Substitutions in a nanobody against a Sphingomonas phage tail assembly protein

The target is a phage tail assembly protein from Sphingomonas: MTEAKNTETITLEEDAATEDGQVLLPKGTVITLRRPRGGALRGANLGGLVRMEYDQIAMVAPRITTPPLVPHIFAALDPADVTQIAGEIANFLLTSAAREALFQRG

The starting nanobody, numbered sequentially along its chain, is: QVQLQESGGGLVQPGGSLRLSCAASGRTWFSVYRSWFRQAPGKEREFVATANEFDRIEFYADSVQGRFTVSRDNAKNTVYLQMNSLKPEDTAVYYCAIPQGGLSAQRDKYWGQGTQVTVSS

Computed backbone of the complex, before any changes:
Amino acid sequence: MTEAKNTETITLEEDAATEDGQVLLPKGTVITLRRPRGGALRGANLGGLVRMEYDQIAMVAPRITTPPLVPHIFAALDPADVTQIAGEIANFLLTSAAREALFQRG
Amino acid sequence: QVQLQESGGGLVQPGGSLRLSCAASGRTWFSVYRSWFRQAPGKEREFVATANEFDRIEFYADSVQGRFTVSRDNAKNTVYLQMNSLKPEDTAVYYCAIPQGGLSAQRDKYWGQGTQVTVSS
């Protein structure tokens, strides 16, 4: 309904912890995701991002999240939190594609 | 084949500073992150810090946030860990690492040999 947003937030449902039990980001941490602009997509495969391919999401996520979801954190995330983060990133791209599709029809 | 060599450890008093170095050789261009870990006697190895110089992205463990800073000298392919306001609990062997897909405690070859840091009165 609303126009494309520049940010979204998610709240971690589980600790992001290493196999040794070090909590890097605790459960309940709010992650702010920013809409990726051209520089944030540098080197990324847009199709892979839309398909939520792990390596593509892991490349882009640190650039557009606060706190930055660097590889050590991303690897420590609970799978449900990974899926949510990936989905939000892909949704930013789908919104752009939908707007372009509507513009061509319009 | 990648090799990492840490240096700059030593004995320092509480409140003091040290700068660790991690020189990399071999084919390191596949990873733009460099990470620091530490292990105190009788404790599990813990993550300390990581940085990506291209995107100016850094992350620090809570225990060192605000006291430790990573930086890089690209001409020397060397990453630094500046450690300020050192505390006795920072005493550990510090390891440099290149992330390898992030997950396994099974380490093989993207670790240095370690450098001892001892903080005591």
């Amino acid at each position: 309904m609303t126009e494309a947003k520049n940010t979204e937030t998610i709240t971690l449902e589980e600790d992001a912890a290493t196999e040794d039990g070090q909590v890097l980001l605790p459960k309940g941490t709010v992650i702010t995701l920013r809409r990726p602009r051209g520089g944030a997509l540098r080197g990324a495969n847009l199709g892979g991002l839309v398909r939520m391919e792990y390596d593509q999401i892991a490349m882009v996520a640190p650039r557009i999240t606060t706190p930055p979801l660097v590889p050590h954190i991303f690897a420590a995330l609970d799978p449900a939190d990974v899926t949510q983060i990936a989905g939000e990133i892909a949704n930013f791209l789908l919104t752009s594609a939908a707007r372009e599709a509507l513009f061509q029809r319009g | 084949q990648v090799q990492l060599q840490e240096s700059g450890g030593g004995l320092v008093q509480p409140g003091g500073s040290l700068r660790l170095s991690c020189a990399a050789s071999g084919r390191t261009w596949f990873s733009v992150y460099r990470s620091w870990f530490r292990q105190a006697p009788g404790k599990e190895r813990e993550f300390v810090a990581t940085a990506n110089e291209f995107d100016r992205i850094e992350f620090y463990a809570d225990s060192v946030q605000g006291r430790f800073t990573v930086s890089r000298d690209n001409a020397k392919n060397t990453v630094y860990l500046q450690m300020n306001s050192l505390k006795p609990e920072d005493t550990a062997v510090y390891y440099c690492a290149i992330p390898q897909g992030g997950l396994s405690a099974q380490r093989d070859k993207y670790w240095g040999q370690g450098t001892q840091v001892t903080v005591s009165s």

Every structure and effect described here comes from computational prediction rather than measurement.

The first mutant carries S104K in CDR3, where the binder's Ser104 makes no steady contact. Predicted binding goes up relative to the starting design. The lysine packs against the target's Glu19 and Ala75, and the binder's Lys109 gains contact with target His72. A long, positive side chain probably suits the acidic Glu19. This mutant becomes the parent, the design on which further substitutions are made and against which they are judged.

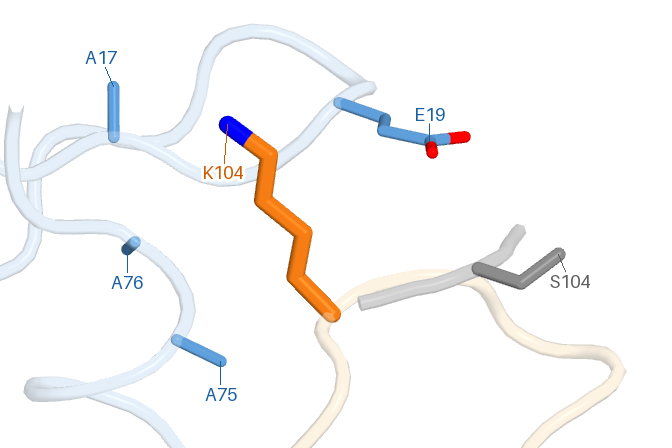
S104K near target Ala17, Glu19, Ala75 and Ala76, with the old binder laid onto the new pose, the old side chain gray, the new one orange and target residues blue. These views use one predicted model apiece and draw its polar contacts as dashes; the description keeps to bonds found in a majority of the models.

G102L replaces a CDR3 glycine that grazes the target's Pro71. This mutant is predicted to bind far less tightly than the parent. Leucine packs against target Ala58, Met59 and Pro71, but the binder's Ser35 and Thr50 stop packing on target His72. The added bulk may displace the loop, so new contacts come at the expense of existing ones.

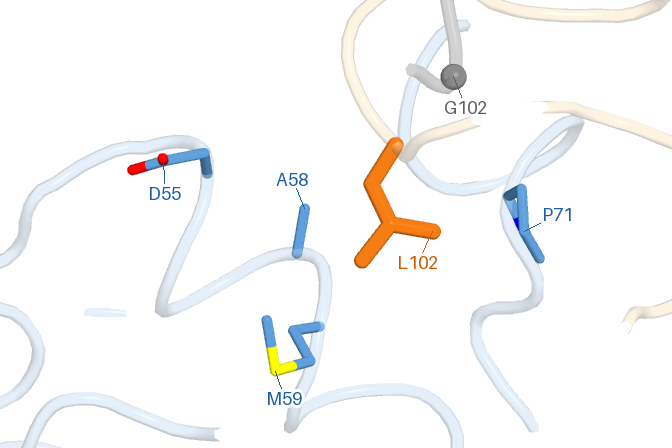
G102L with target Asp55, Ala58, Met59 and Pro71.

K104A shortens the CDR3 lysine that lies against the target's Glu19 and Ala75. The model estimates diminished binding. Alanine makes no steady contact, and binder Ser35 loses its packing on target His72. Since serine also trails lysine here, length, charge or both seem to matter.

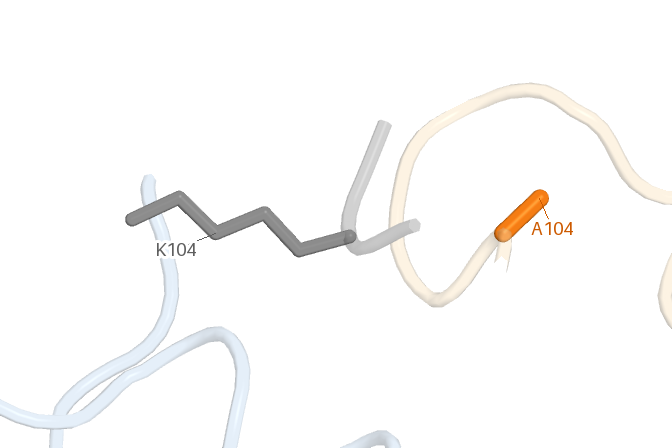
K104A, with the old binder laid onto the new pose.

The next mutant combines Y33F, at a CDR1 tyrosine resting on the target's Val70 and Pro71, with G102D, at the glycine beside Pro71. Under this pair, predicted binding is far worse. Phenylalanine keeps the tyrosine's contacts and adds target Pro62, while the aspartate brushes the like-charged target Asp55. Binder Ser35 and Thr50 lose their hold on target His72, including the serine's hydrogen bond. The resemblance to G102L casts suspicion on position 102, though the two substitutions are not separated.

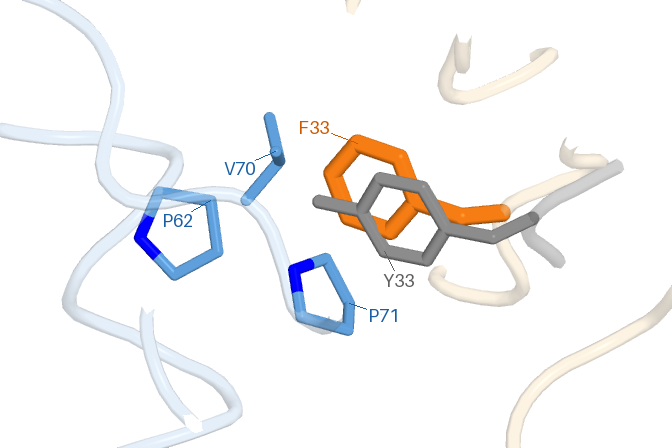
Y33F with target Pro62, Val70 and Pro71.

E58D shortens a CDR2 glutamate that only skims the target's Pro68. In silico, this should lower affinity sharply. The aspartate has no steady contact and the pose shifts. Binder Phe47, Asn52 and Phe54 gain packing, but binder Asp55 loses its salt bridges to target Arg42 and Arg63, and Ser35 its packing on target His72. Those losses may explain the drop, although the glutamate's faint contact does not explain the shift.

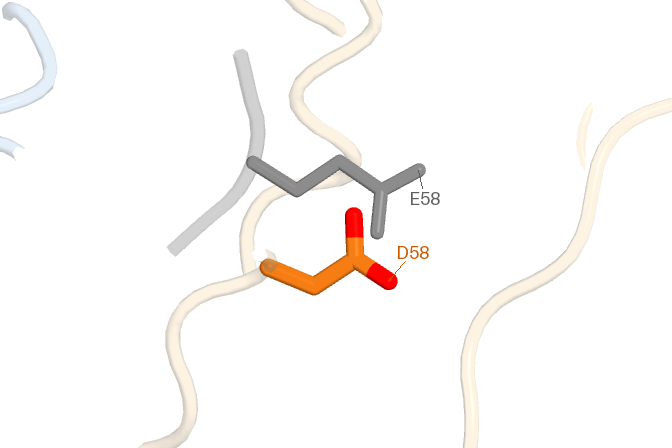
E58D in CDR2 of the binder.

K109Y puts an aromatic ring in place of the CDR3 lysine that packs on the target's His72. Predicted binding falls far below the parent's, and the model cannot place the binder with confidence. A rigid ring may fit poorly where a flexible chain lay.

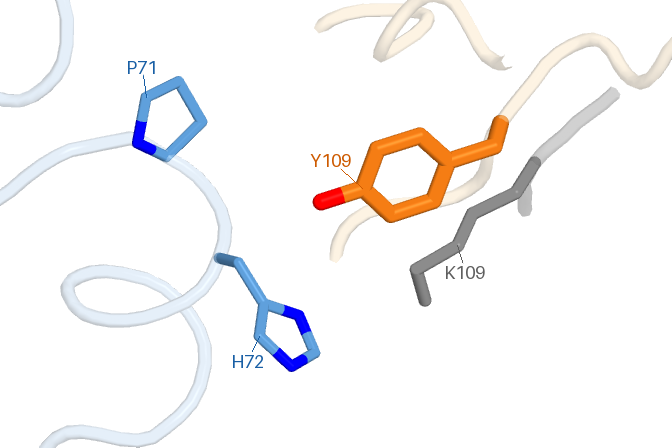
K109Y with target Pro71 and His72.

I57L alters a CDR2 isoleucine lying against the target's Pro62, Arg63 and Pro68, and comes with L103F, at a CDR3 leucine just touching target Ala75. This mutant is expected to bind much less tightly, and no reliable pose emerges. Both positions remain hydrophobic, which suggests a problem of shape or size at one or both.

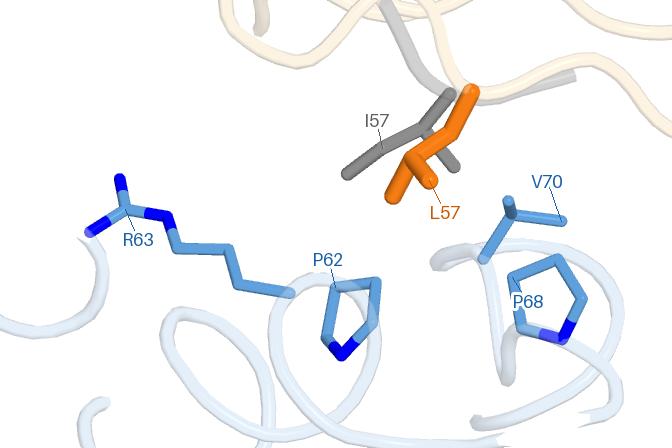
I57L with target Pro62, Arg63, Pro68 and Val70.

T50D changes the CDR2 threonine that packs against the target's Val70 and His72. The model estimates a large loss of binding and leaves the pose uncertain. Burying a carboxylate against valine is probably costly, because the charge must give up its surrounding water.

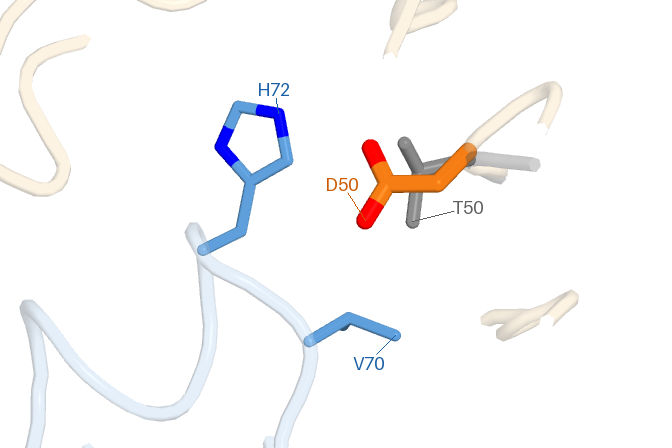
T50D laid onto the parent's pose, with target Val70 and His72.

F59Y adds a hydroxyl to the CDR2 phenylalanine nestled among the target's Leu24, Leu25, Val70 and Ile73. Predicted binding is far worse, with no dependable placement. This hydrophobic patch likely offers the hydroxyl neither room nor a hydrogen-bonding partner.

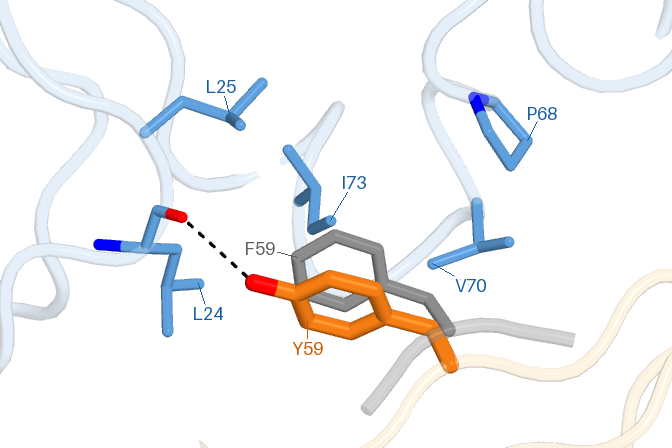
F59Y with target Leu24, Leu25, Pro68, Val70 and Ile73.

D55F removes the CDR2 aspartate that forms salt bridges with the target's Arg42 and Arg63, while L103D puts a charge on the CDR3 position near target Ala75. In silico, the pair should greatly lower affinity, and the pose is unresolved. Phenylalanine cannot form salt bridges, which is a plausible cause, but the new aspartate may contribute.

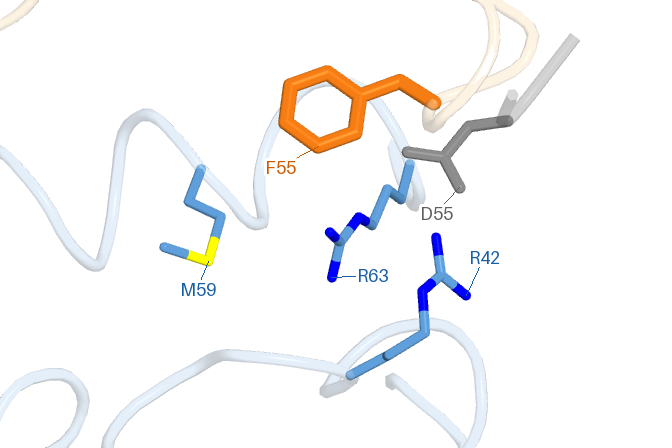
D55F laid onto the parent's pose, with target Arg42, Met59 and Arg63.

S35A strips the hydroxyl from the CDR1 serine that packs on the target's His72 and hydrogen-bonds to it. Predicted binding goes down steeply, and the binder has no trustworthy position. Only an oxygen is removed, so this parent appears to depend on a polar group here.

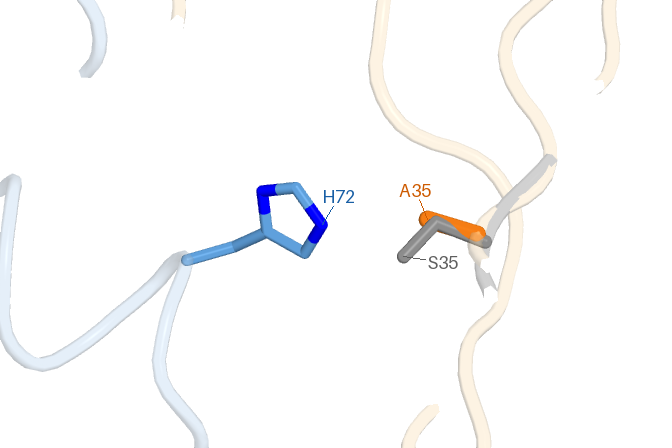
S35A laid onto the parent's pose, with target His72.

S35L changes the same partner of target His72, together with I57L at the binder's contact with target Pro62, Arg63 and Pro68. This mutant is predicted to bind far less tightly, again without a convincing pose. Leucine, like alanine, cannot hydrogen-bond through its side chain. That could be sufficient, leaving the effect of I57L unknown.

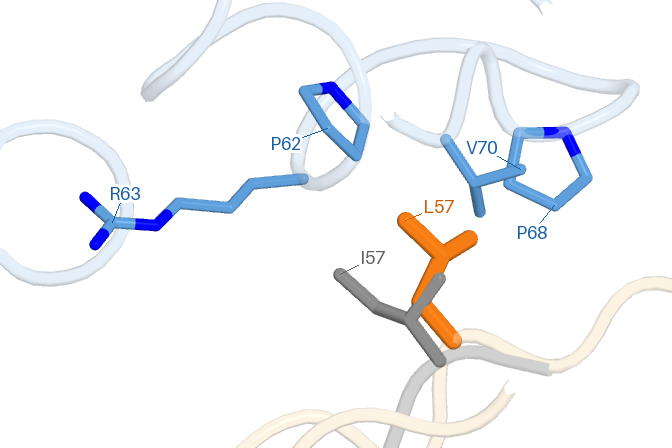
I57L laid onto the parent's pose, with target Pro62, Arg63, Pro68 and Val70.

P99T replaces a CDR3 proline in light contact with the target's His72. The model estimates weaker binding. Threonine grazes target Pro71 instead, and binder Ser35 and Thr50 lose their contacts with His72, hydrogen bond included. Proline restricts the backbone and may help hold the loop in a suitable shape.

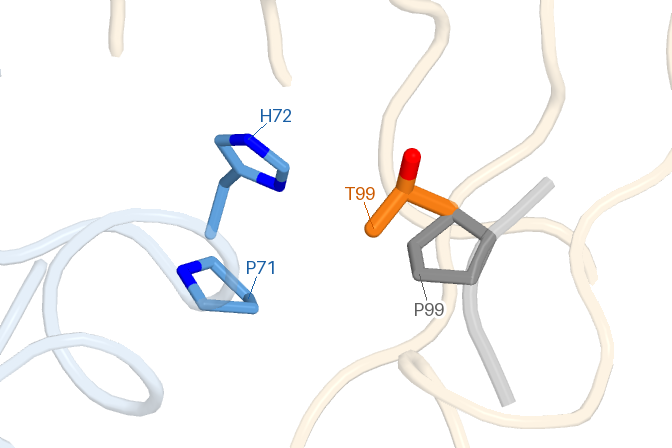
P99T with target Pro71 and His72.

A105R enlarges a CDR3 alanine at the edge of the target's Glu19. Under this substitution, predicted binding is much worse. The arginine finds no steady partner, and binder Ser35, Thr50 and Lys109 all stop packing on target His72. A nearby acid does not guarantee a salt bridge, and the bulk may simply disturb the loop.

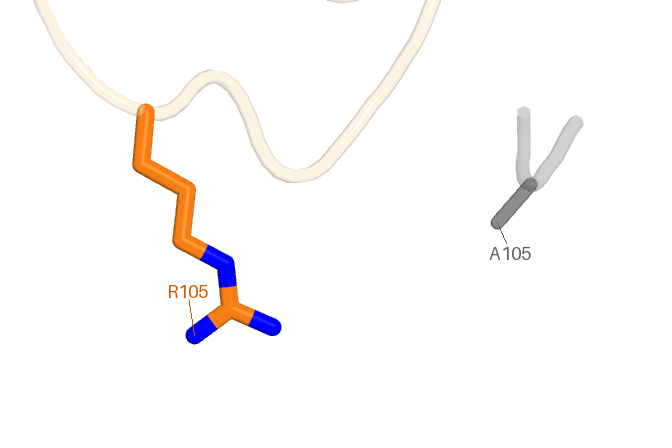
A105R, with the old binder laid onto the new pose.

S35G removes the binder side chain that bonds to target His72, and F54Y adds a hydroxyl to the CDR2 phenylalanine lying on target Arg42. In silico, affinity should fall a long way, and the pose is in doubt. The loss of the polar group at position 35 could account for this, as with S35A, so little can be said about the tyrosine.

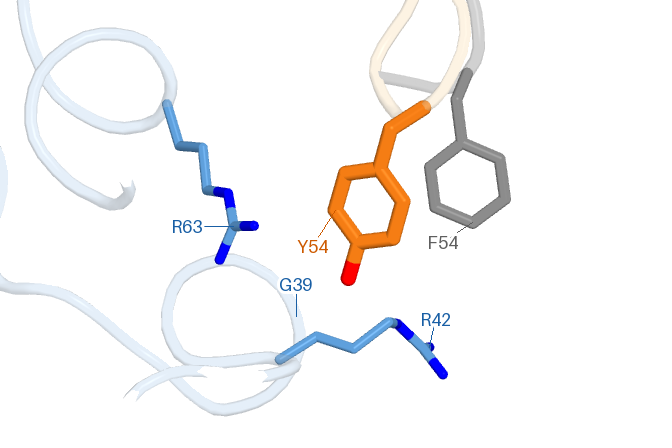
F54Y with target Gly39, Arg42 and Arg63.

Y33R replaces the binder's ring on target Val70 and Pro71, and F59I replaces its ring among target Leu24, Leu25, Val70 and Ile73. Predicted binding is far down, with no settled pose. Either a charge on a nonpolar surface or a less well filled patch could be responsible.

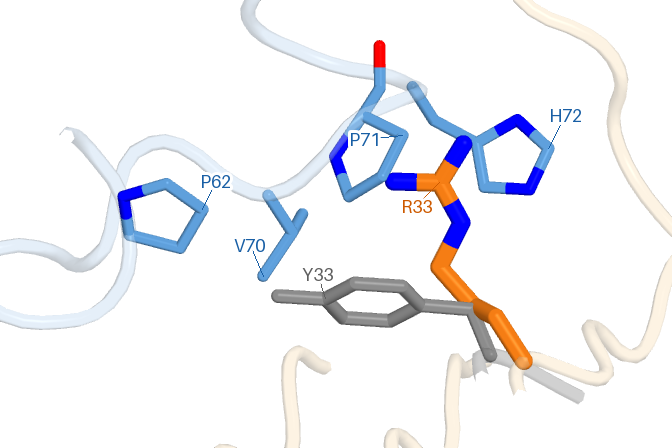
Y33R laid onto the parent's pose, with target Pro62, Val70, Pro71 and His72.

F54R changes the binder's contact with target Arg42, alongside F59L in the patch around target Leu25 and Ile73. The mutant is expected to bind much less tightly and cannot be placed reliably. Arginine may repel Arg42, and leucine may fill the patch less well than phenylalanine, but their effects cannot be told apart.

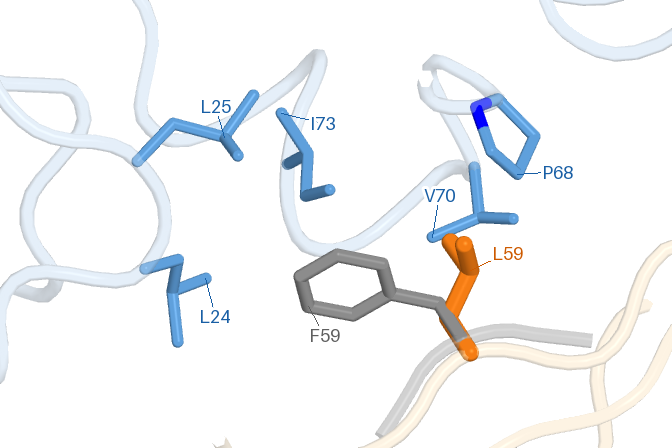
F59L laid onto the parent's pose, with target Leu24, Leu25, Pro68, Val70 and Ile73.

Y33W enlarges the CDR1 ring on the target's Val70 and Pro71, and S35N lengthens the serine that hydrogen-bonds to target His72. The model estimates that the pair boosts binding. Tryptophan covers target Pro62 as well as Val70 and Pro71, whereas the asparagine only brushes His72. In CDR3, Leu103 gains packing on target Asp55, and Gln106 on target Pro71 and Ala75. Binder Thr50 and Lys109 leave His72, and Phe59 leaves target Leu24.

The serine's hydrogen bond is therefore dispensable in this setting, where binder Asp108 bonds to His72. The broader ring and new CDR3 contacts may explain the gain, but neither substitution can be credited alone. This mutant becomes the parent.

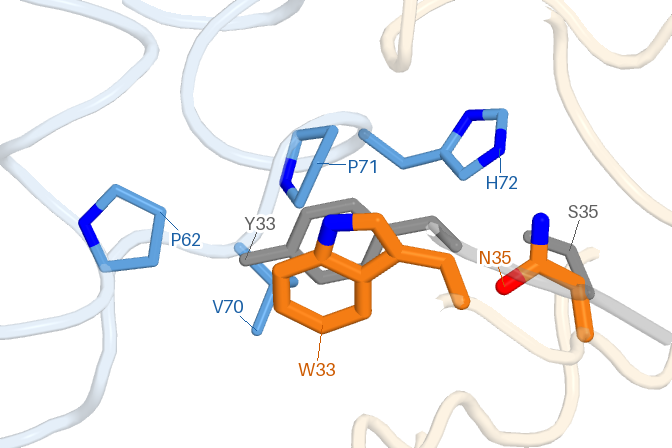
Y33W and S35N with target Pro62, Val70, Pro71 and His72.

F54V shrinks the CDR2 ring that packs against the target's Arg42. Predicted binding is essentially unaffected. Valine makes only faint contact with the arginine, suggesting that the ring's packing contributes little. The parent is retained.

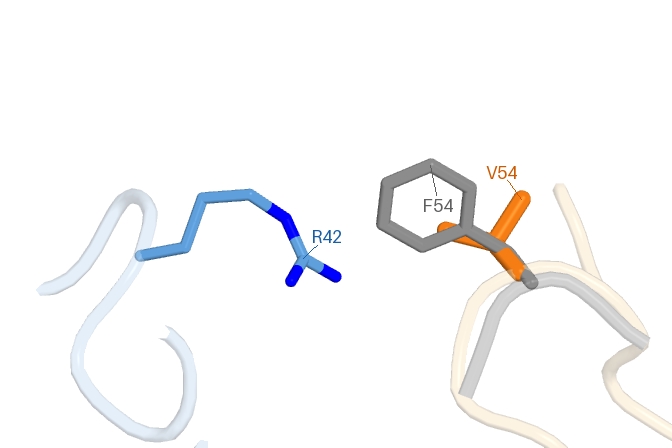
F54V with target Arg42.

The best design overall carries Y33W, S35N and S104K, and is predicted to bind better than the starting nanobody, with a confidently modelled interface: QVQLQESGGGLVQPGGSLRLSCAASGRTWFSVWRNWFRQAPGKEREFVATANEFDRIEFYADSVQGRFTVSRDNAKNTVYLQMNSLKPEDTAVYYCAIPQGGLKAQRDKYWGQGTQVTVSS

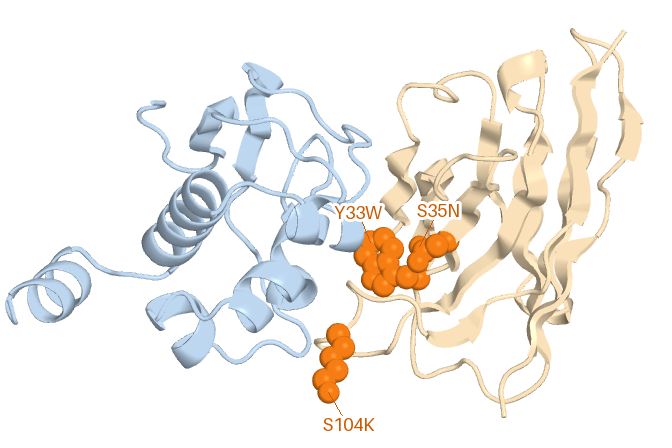
The final complex, with the target pale blue, the binder pale orange and the side chains that differ from the start as orange spheres.

The predictions favor a binder that covers the target's nonpolar surface with well-fitted hydrophobic side chains. Binder position 33 suits a broad aromatic ring over target Pro62, Val70 and Pro71, and position 59 suits phenylalanine against Leu25, Val70 and Ile73. Beside them, the binder's Thr50 rests on target Val70 and its Ile57 on Pro62 and Pro68. In the framework, Phe37 packs on target His72, while Phe47 packs on Leu24 and makes a backbone hydrogen bond to Gln22.

They also favor an acid at binder position 55, facing target Arg42 and Arg63, and a hydrogen-bonding partner for target His72, supplied first by Ser35 and finally by Asp108. In CDR3, Leu103 packs on target Asp55 and Met59, and Gln106 hydrogen-bonds to target Tyr54. Lysine is preferred at binder position 104, although its early contacts are not evident in the final model, and position 54 tolerates valine.

The predictions argue against a charge at binder position 50, a hydroxyl on Phe59, a ring at 109, nonpolar replacements at 35 and added bulk at 102 or 105. They also favor keeping the binder's Glu58 and Pro99, which hardly touch the target but may help position the residues that do.